Client: Which surface does my nanobody cover on its target, a DUF4145 domain-containing protein from Rhizobiaceae?

Target: MKNLQKRLSTIILLVNSTTAFADPAAKAAVIEELREISKIANLQPLNRRRLLAVLHLARSLETSLREVVDSNGIVVEAKKRNMGGYLSALADHAPPLVNYTVKHNCIRDVTKVRNRIAHTAGSYPQNDNLVEATAQAAYACLSLILR

Starting nanobody: QVQLQESGGGLVQAGGSLRLSCAASGSFSSSSELGWYRQAPGKEREFVAGIVSSRHTFYADSVKGRFTISRDNAKNTVYLQMNSLKPEDTAVYYCAVNIYIAPADFGSPPRQTYYWGQGTQVTVSS

Co-folded model of the target and the binder:
Amino acid sequence: MKNLQKRLSTIILLVNSTTAFADPAAKAAVIEELREISKIANLQPLNRRRLLAVLHLARSLETSLREVVDSNGIVVEAKKRNMGGYLSALADHAPPLVNYTVKHNCIRDVTKVRNRIAHTAGSYPQNDNLVEATAQAAYACLSLILR
Amino acid sequence: QVQLQESGGGLVQAGGSLRLSCAASGSFSSSSELGWYRQAPGKEREFVAGIVSSRHTFYADSVKGRFTISRDNAKNTVYLQMNSLKPEDTAVYYCAVNIYIAPADFGSPPRQTYYWGQGTQVTVSS
């Protein structure tokens, strides 16, 4: 989880400096969400730390995706107003605001991981490498959309 | 730098077919993402189709089932096969390449750079 902690300060700086958020309250909420990950750097047990890190990363990404979609005036159907729908809308935009590689990695390493742990009691990220993959996918996406 | 040259546009009757080609002067890398976009008069440029590999293709809903994107890496060329053409498909079609560089483990942001062709006119008469 060392690389995650290093990336958090960069992501927080990106969020703080960006003009991409349509709602200033959402910007503040994302910054608070990311700061929660810093507070759990030494949290025990490991399963609790891993679970919270993935959940905070996923919530930060989804809120940021929504805000970028909305600030660019991109219309997304109500039933598709979710992480996958936002990623698709941004990748299909002209010019694209994310690329297909980043979209695919976010679905695999953020969306699917979050959905698995959110719907099953006792389901946790199995190791720190999975949490780092989630963090890497989220970081790549946020770095593109929050410029 | 990558330079792109489209060809294959023209006038066609509704229901007909056209095949667009886009040749690149630079080499495509495995990290290159290729696409077709179009712009009708008075409208914004819109996504048509994209390809990362022969197994990873993407289409706008308006063209699914009618258009097929493909690539020939040996010739540095991307193609768009357009079947069952409609008057609504009338536009200037642009080839695009995105050179994507994933972030390093520590602090390097991802990079993406788009290169665009000059465009080729497709006109579908009713």
């Amino acid at each position: 989880m060392k690389n995650l902690q290093k990336r958090l300060s960069t992501i927080i700086l990106l969020v703080n400096s960006t003009t991409a958020f349509a709602d200033p309250a959402a910007k503040a909420a994302v910054i608070e969400e990311l700061r929660e990950i810093s507070k759990i750097a030494n949290l025990q047990p490991l399963n609790r730390r891993r679970l919270l890190a993935v959940l905070h990363l996923a919530r930060s990404l989804e809120t940021s995706l929504r805000e970028v979609v909305d600030s660019n005036g991109i219309v997304v159907e109500a039933k598709k107003r979710n992480m996958g729908g936002y990623l698709s809308a941004l990748a299909d935009h002209a010019p694209p605001l994310v690329n297909y590689t980043v979209k695919h990695n976010c679905i695999r390493d953020v969306t699917k991981v979050r959905n698995r742990i959110a719907h099953t009691a006792g389901s946790y990220p199995q190791n720190d490498n999975l949490v780092e993959a989630t963090a890497q996918a989220a970081y790549a996406c946020l770095s593109l959309i929050l410029r | 730098q990558v330079q792109l040259q489209e060809s294959g546009g023209g006038l066609v009757q509704a229901g007909g077919s056209l095949r667009l080609s886009c040749a690149a002067s630079g080499s495509f890398s495995s990290s290159s993402e290729l696409g077709w976009y179009r712009q009708a008069p008075g409208k914004e440029r819109e996504f048509v189709a994209g390809i990362v590999s022969s197994r990873h293709t993407f289409y706008a809903d308006s063209v699914k089932g009618r258009f097929t994107i493909s690539r020939d890496n040996a010739k540095n060329t991307v193609y768009l096969q357009m079947n069952s053409l409609k008057p609504e498909d009338t536009a200037v079609y642009y080839c695009a390449v995105n050179i994507y560089i994933a972030p390093a483990d520590f602090g390097s942001p991802p990079r993406q750079t788009y290169y665009w062709g000059q465009g080729t006119q497709v006109t579908v008469s009713s």

Consultant: It covers the target's loop and adjoining helices from D92 to V102, plus helical patches at N3 to R7 and Y139 to L144. Numbering is sequential along each chain, not an antibody scheme, and both chains have a Y100. All structures and outcomes here come from computation, not experiment.

Client: Would the binder's Y100F variant bind more weakly than the starting design, or more strongly?

Consultant: Far more weakly, the predictions say. This CDR3 tyrosine rests against target N99, T101 and V102. Phenylalanine lacks only the hydroxyl, yet no reliable binding mode emerges, which those contacts alone don't explain.

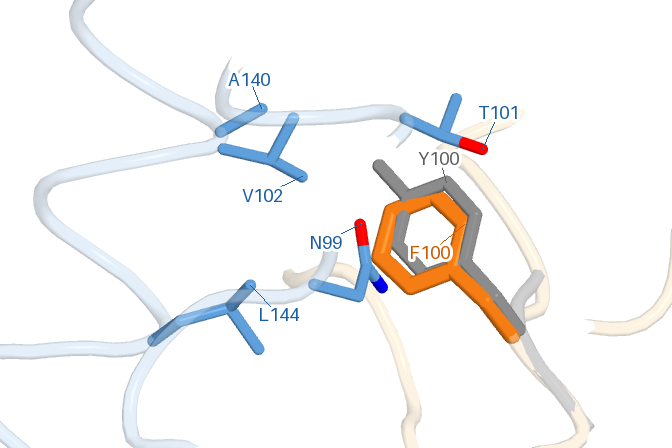
Y100F beside target N99, T101 and V102, with the old side chain gray, the new one orange and target residues blue. Only one of the repeated predictions is pictured each time, with dashes for its possible hydrogen bonds; the text goes by what most predictions agree on, which may be fewer bonds.

Client: I'm tempted to drop G107D. Would I miss a better binder?

Consultant: Yes, keep it; it is predicted to bind better and becomes the current lead. The CDR3 glycine grazes target Y139, while aspartate makes no lasting contact. Binder F106 gains packing against Y139, so the benefit may come through loop shape.

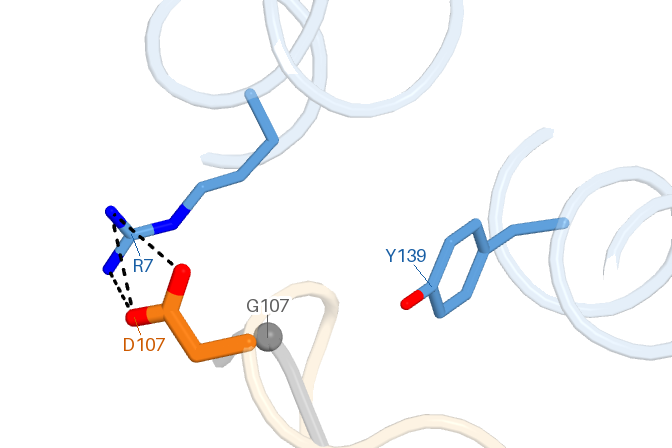
G107D near target R7 and Y139.

Client: Does Y100F with Y114W bind less or more avidly than the current lead?

Consultant: Far less avidly, by prediction. The binder's tyrosines lie against target N99, T101 and V102, and against P96, respectively. The variant cannot be placed with confidence, as with Y100F alone, so tryptophan's effect is unclear.

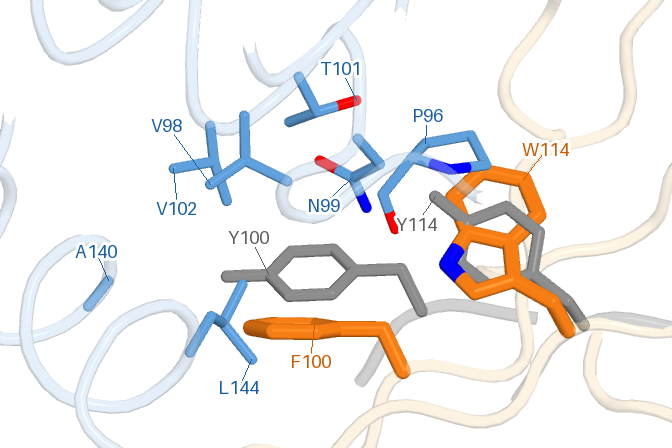
Y100F and Y114W near target P96, N99, T101 and V102.

Client: I need something at least as good as the current lead. Does S108H with Y114K clear that bar?

Consultant: No, it is predicted to fall far short, with no dependable pose. Binder S108 has no stable partner, whereas Y114 covers target P96. Charged lysine may suit that nonpolar ring poorly, though histidine could also be responsible.

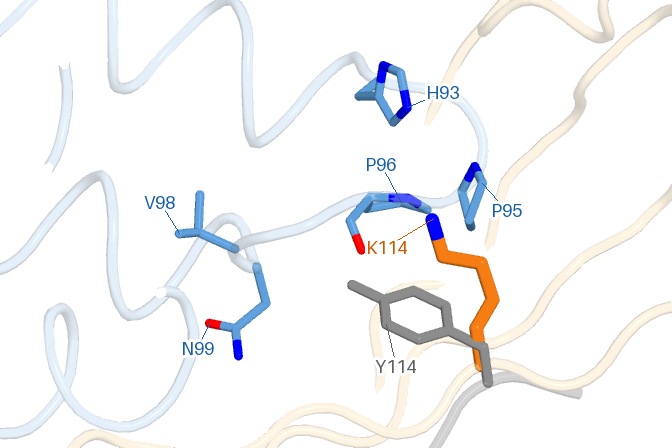
Y114K, overlaid on the earlier design's pose, near target P95, P96 and V98.

Client: Does D107Y improve complementarity at the interface?

Consultant: No, modelled binding worsens sharply, and the pose becomes uncertain. The aspartate has no steady target contact to lose, so perhaps a bulky ring disturbs the CDR3 loop.

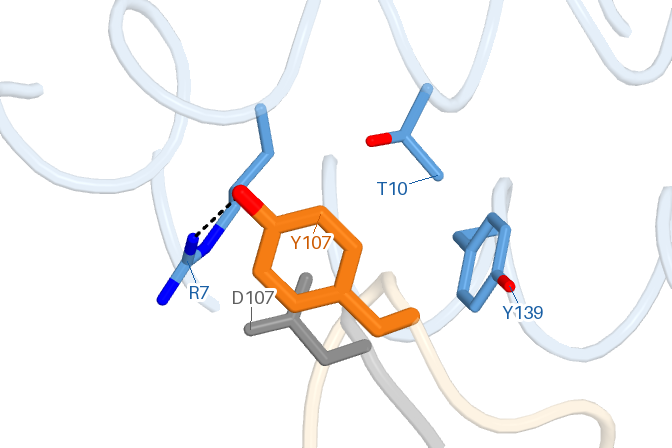
D107Y near target R7, T10 and Y139.

Client: Would F106P with S108E bind more weakly or more strongly?

Consultant: More strongly, by prediction, making this the current lead. Binder F106 lies against target R7, Q136 and Y139; proline moves to K6 and keeps the backbone hydrogen bond to Y139. Glutamate brushes Y139, where serine has no steady contact. Binder P109 also gains target T10, although P103 loses its packing. Proline may stiffen the loop helpfully, but neither mutation is tested alone.

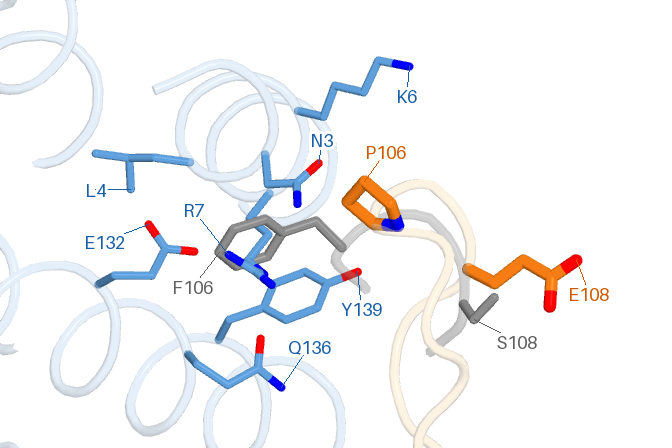
F106P and S108E near target K6, R7, Q136 and Y139.

Client: Would dropping P106I with P110L mean missing a better binder?

Consultant: No, drop it; predicted binding declines steeply. Isoleucine touches target N3, K6 and R7 but loses the backbone bond to Y139. Leucine keeps position 110 against target Y139 and A140, while its backbone bond moves from R147 to S143. Plenty of contact remains, so the cost may lie in loosening CDR3 by removing two prolines.

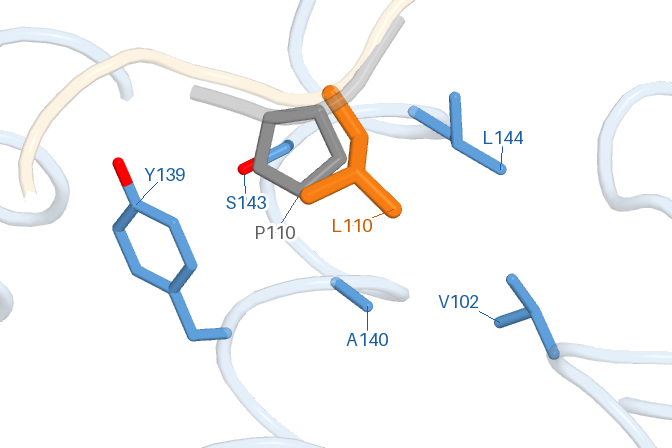
P110L near target Y139, A140 and S143.

Client: Can you tell me whether G50Y with P106L binds less or more avidly?

Consultant: Much less avidly, as modelled, with no convincing placement. In the current lead, G50 in CDR2 just reaches target Y100, and P106 meets target K6 and Y139. Tyrosine might crowd the interface, or leucine might relax the loop.

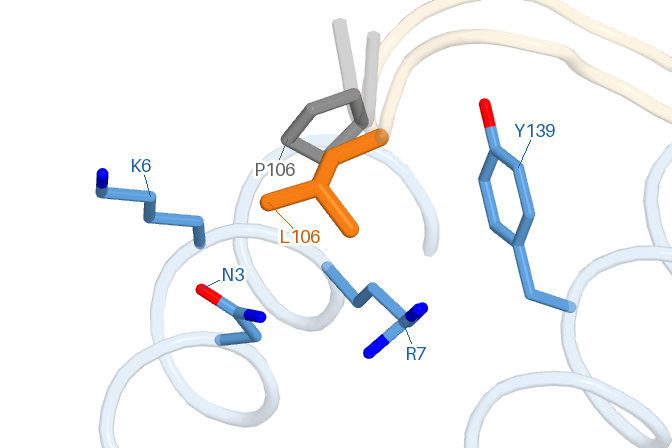
P106L near target N3, K6, R7 and Y139.

Client: Does V52L with Y100I at least match the current lead?

Consultant: No, it is expected to fall far short. Binder V52 sits against target Y100, and binder Y100 against target N99, V102 and L144. The variant finds no trustworthy pose. Both replacements are hydrophobic, which suggests that shape matters too at one or both sites.

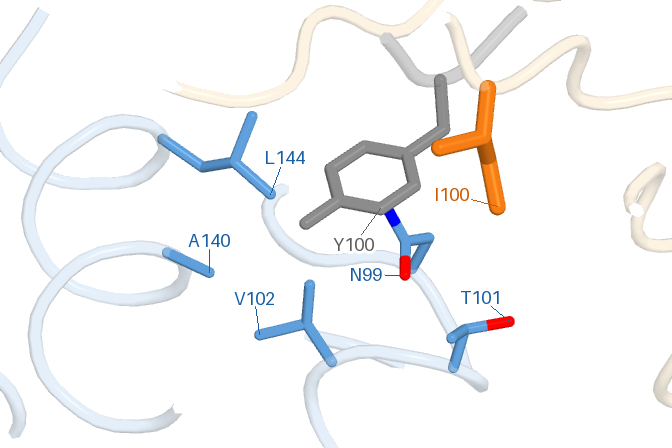
Y100I near target N99, V102 and L144.

Client: Does F58Y improve complementarity?

Consultant: No, predicted binding is about the same, so the current lead stays. Either ring at this CDR2 position leans on target Y100, and the added hydroxyl finds no partner in this model.

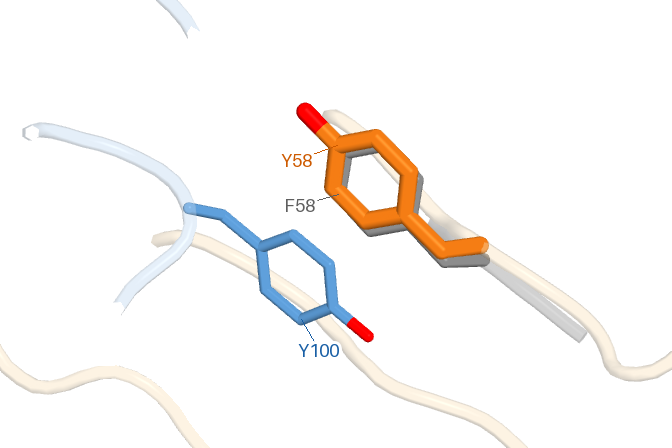
F58Y beside target Y100.

Client: Would P110A bind more weakly or more strongly?

Consultant: More strongly, the predictions suggest, and it becomes the current lead. Proline contacts target Y139 and A140; alanine settles against A140 and L144, keeping the backbone bond to R147 and adding one to S143. Unlike proline, alanine has a backbone NH to donate. Leucine also reaches S143 in its unsuccessful pairing, so small size may matter too. Binder P103 regains target Y139 and A140.

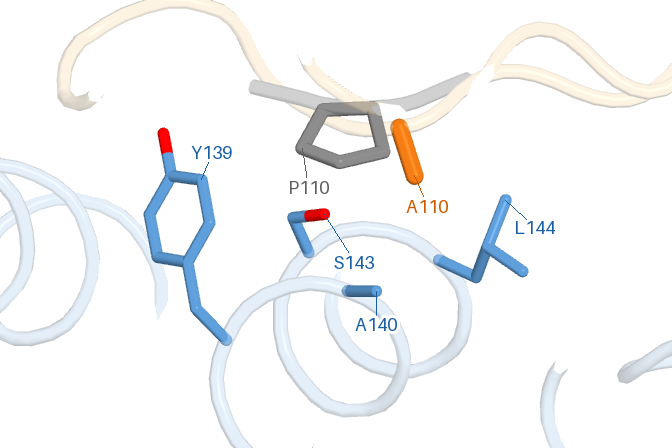
P110A near target Y139, A140, S143 and L144.

Client: I'm inclined to drop P103L with P106G. Would that be a loss?

Consultant: No, drop it; computed binding is far weaker. Binder P103 nestles against target Y139 and A140, whereas leucine only skims Q136 and Y139. Glycine gives up proline's packing against target N3 and K6. New polar contacts, including a salt bridge from binder D107 to target K6, apparently cannot compensate.

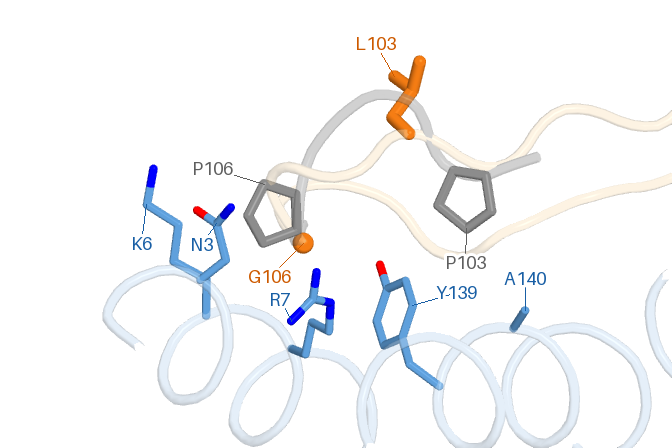
P103L and P106G near target N3, K6, Y139 and A140.

Client: Does F58Y with Y114V bind less or more avidly?

Consultant: More avidly, by prediction, so this becomes the current lead. Binder Y58 still lies against target Y100 and now also touches and hydrogen-bonds to H104. Valine preserves the contact with target P96 using less bulk. F58Y alone is neutral in an earlier design, so the gain may depend on valine or on the combined changes.

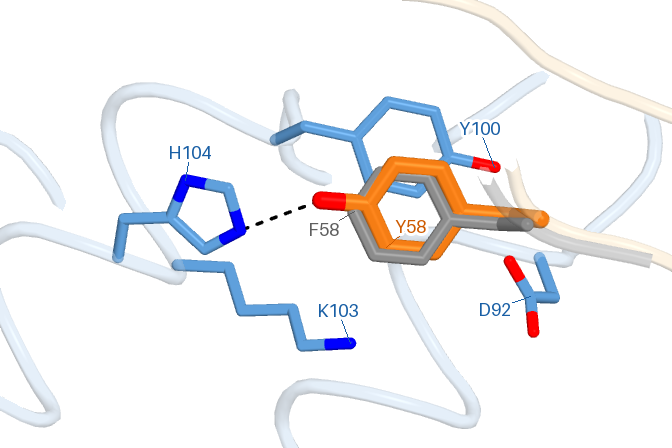
F58Y near target D92, Y100 and H104.

Client: Is Y100L at least as good as the current lead?

Consultant: No, its predicted binding falls short. Leucine keeps target N99 and V102 but trades T101 for L144, while binder P103 loses its packing and A110 loses target L144. Tyrosine may help seat the rest of CDR3.

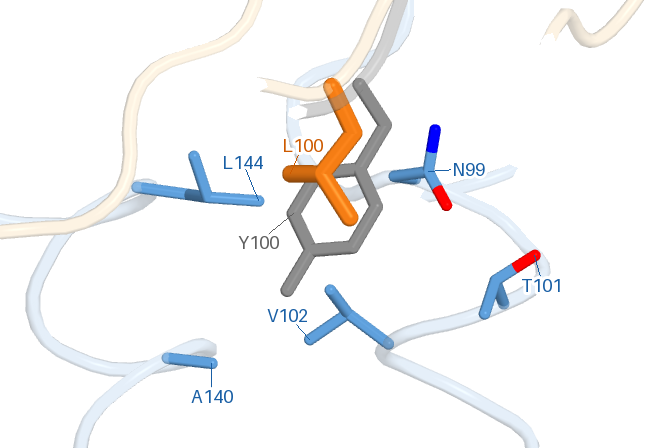
Y100L near target N99, T101, V102 and L144.

Client: Does E33Y with Y58N improve the fit?

Consultant: No, modelled binding worsens greatly. E33 in CDR1 hydrogen-bonds to the backbone of target Y100 and T101 and to the T101 side chain, whereas tyrosine merely rests against Y100. A carboxylate suits the exposed NH groups at the start of a helix, so this is plausibly costly. Asparagine bonds to target D92 and Y100 but loses H104, and may share the blame.

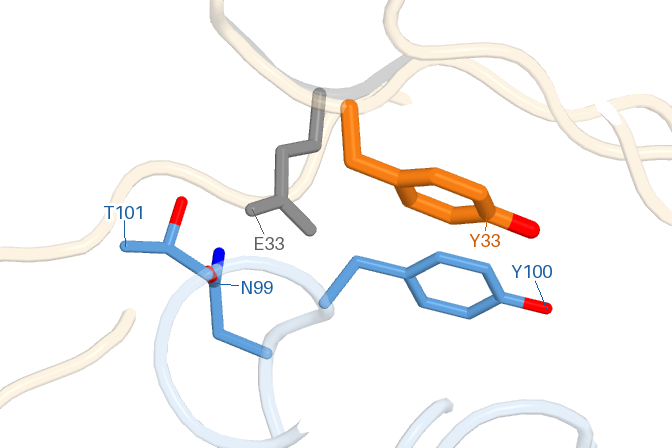
E33Y near target N99, Y100 and T101.

Client: Which design comes out best overall?

Consultant: The one carrying F58Y, F106P, G107D, S108E, P110A and Y114V. It is predicted to bind far better than the start, with a confidently modelled interface.

Its sequence: QVQLQESGGGLVQAGGSLRLSCAASGSFSSSSELGWYRQAPGKEREFVAGIVSSRHTYYADSVKGRFTISRDNAKNTVYLQMNSLKPEDTAVYYCAVNIYIAPADPDEPARQTVYWGQGTQVTVSS

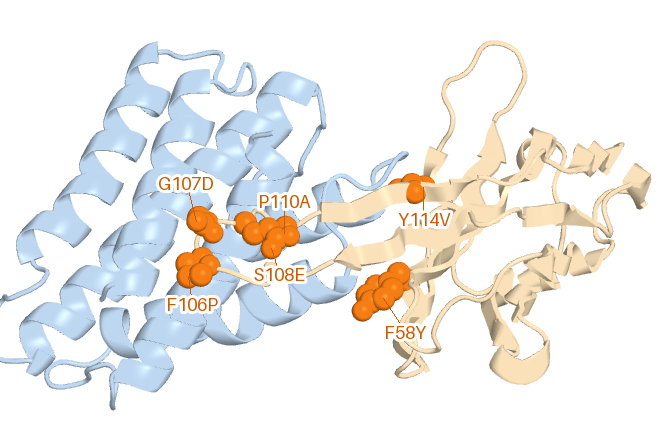
The final complex, with the target pale blue, the binder pale orange and side chains that differ from the start as orange spheres.

Client: What does this target want from a binder?

Consultant: Around target N99 to H104, the predictions favor a hydrogen-bonding glutamate at binder position 33 and tyrosine at 100, with V52 and an aromatic residue at 58 against the target's own Y100. On the target's A94 to N99 loop, the best design keeps framework Y37, R45 and W116 in contact, along with polar Q112 and compact, nonpolar V114.

Against the other helices, they favor prolines at binder 103 and 106, alanine at 110 and aspartate at 107, which probably acts indirectly. They argue against replacing binder Y100, even conservatively, or putting tyrosine at 107. Tyrosine at 33 or 50, lysine at 114 and removal of either proline also look risky, though that evidence comes only from paired mutations.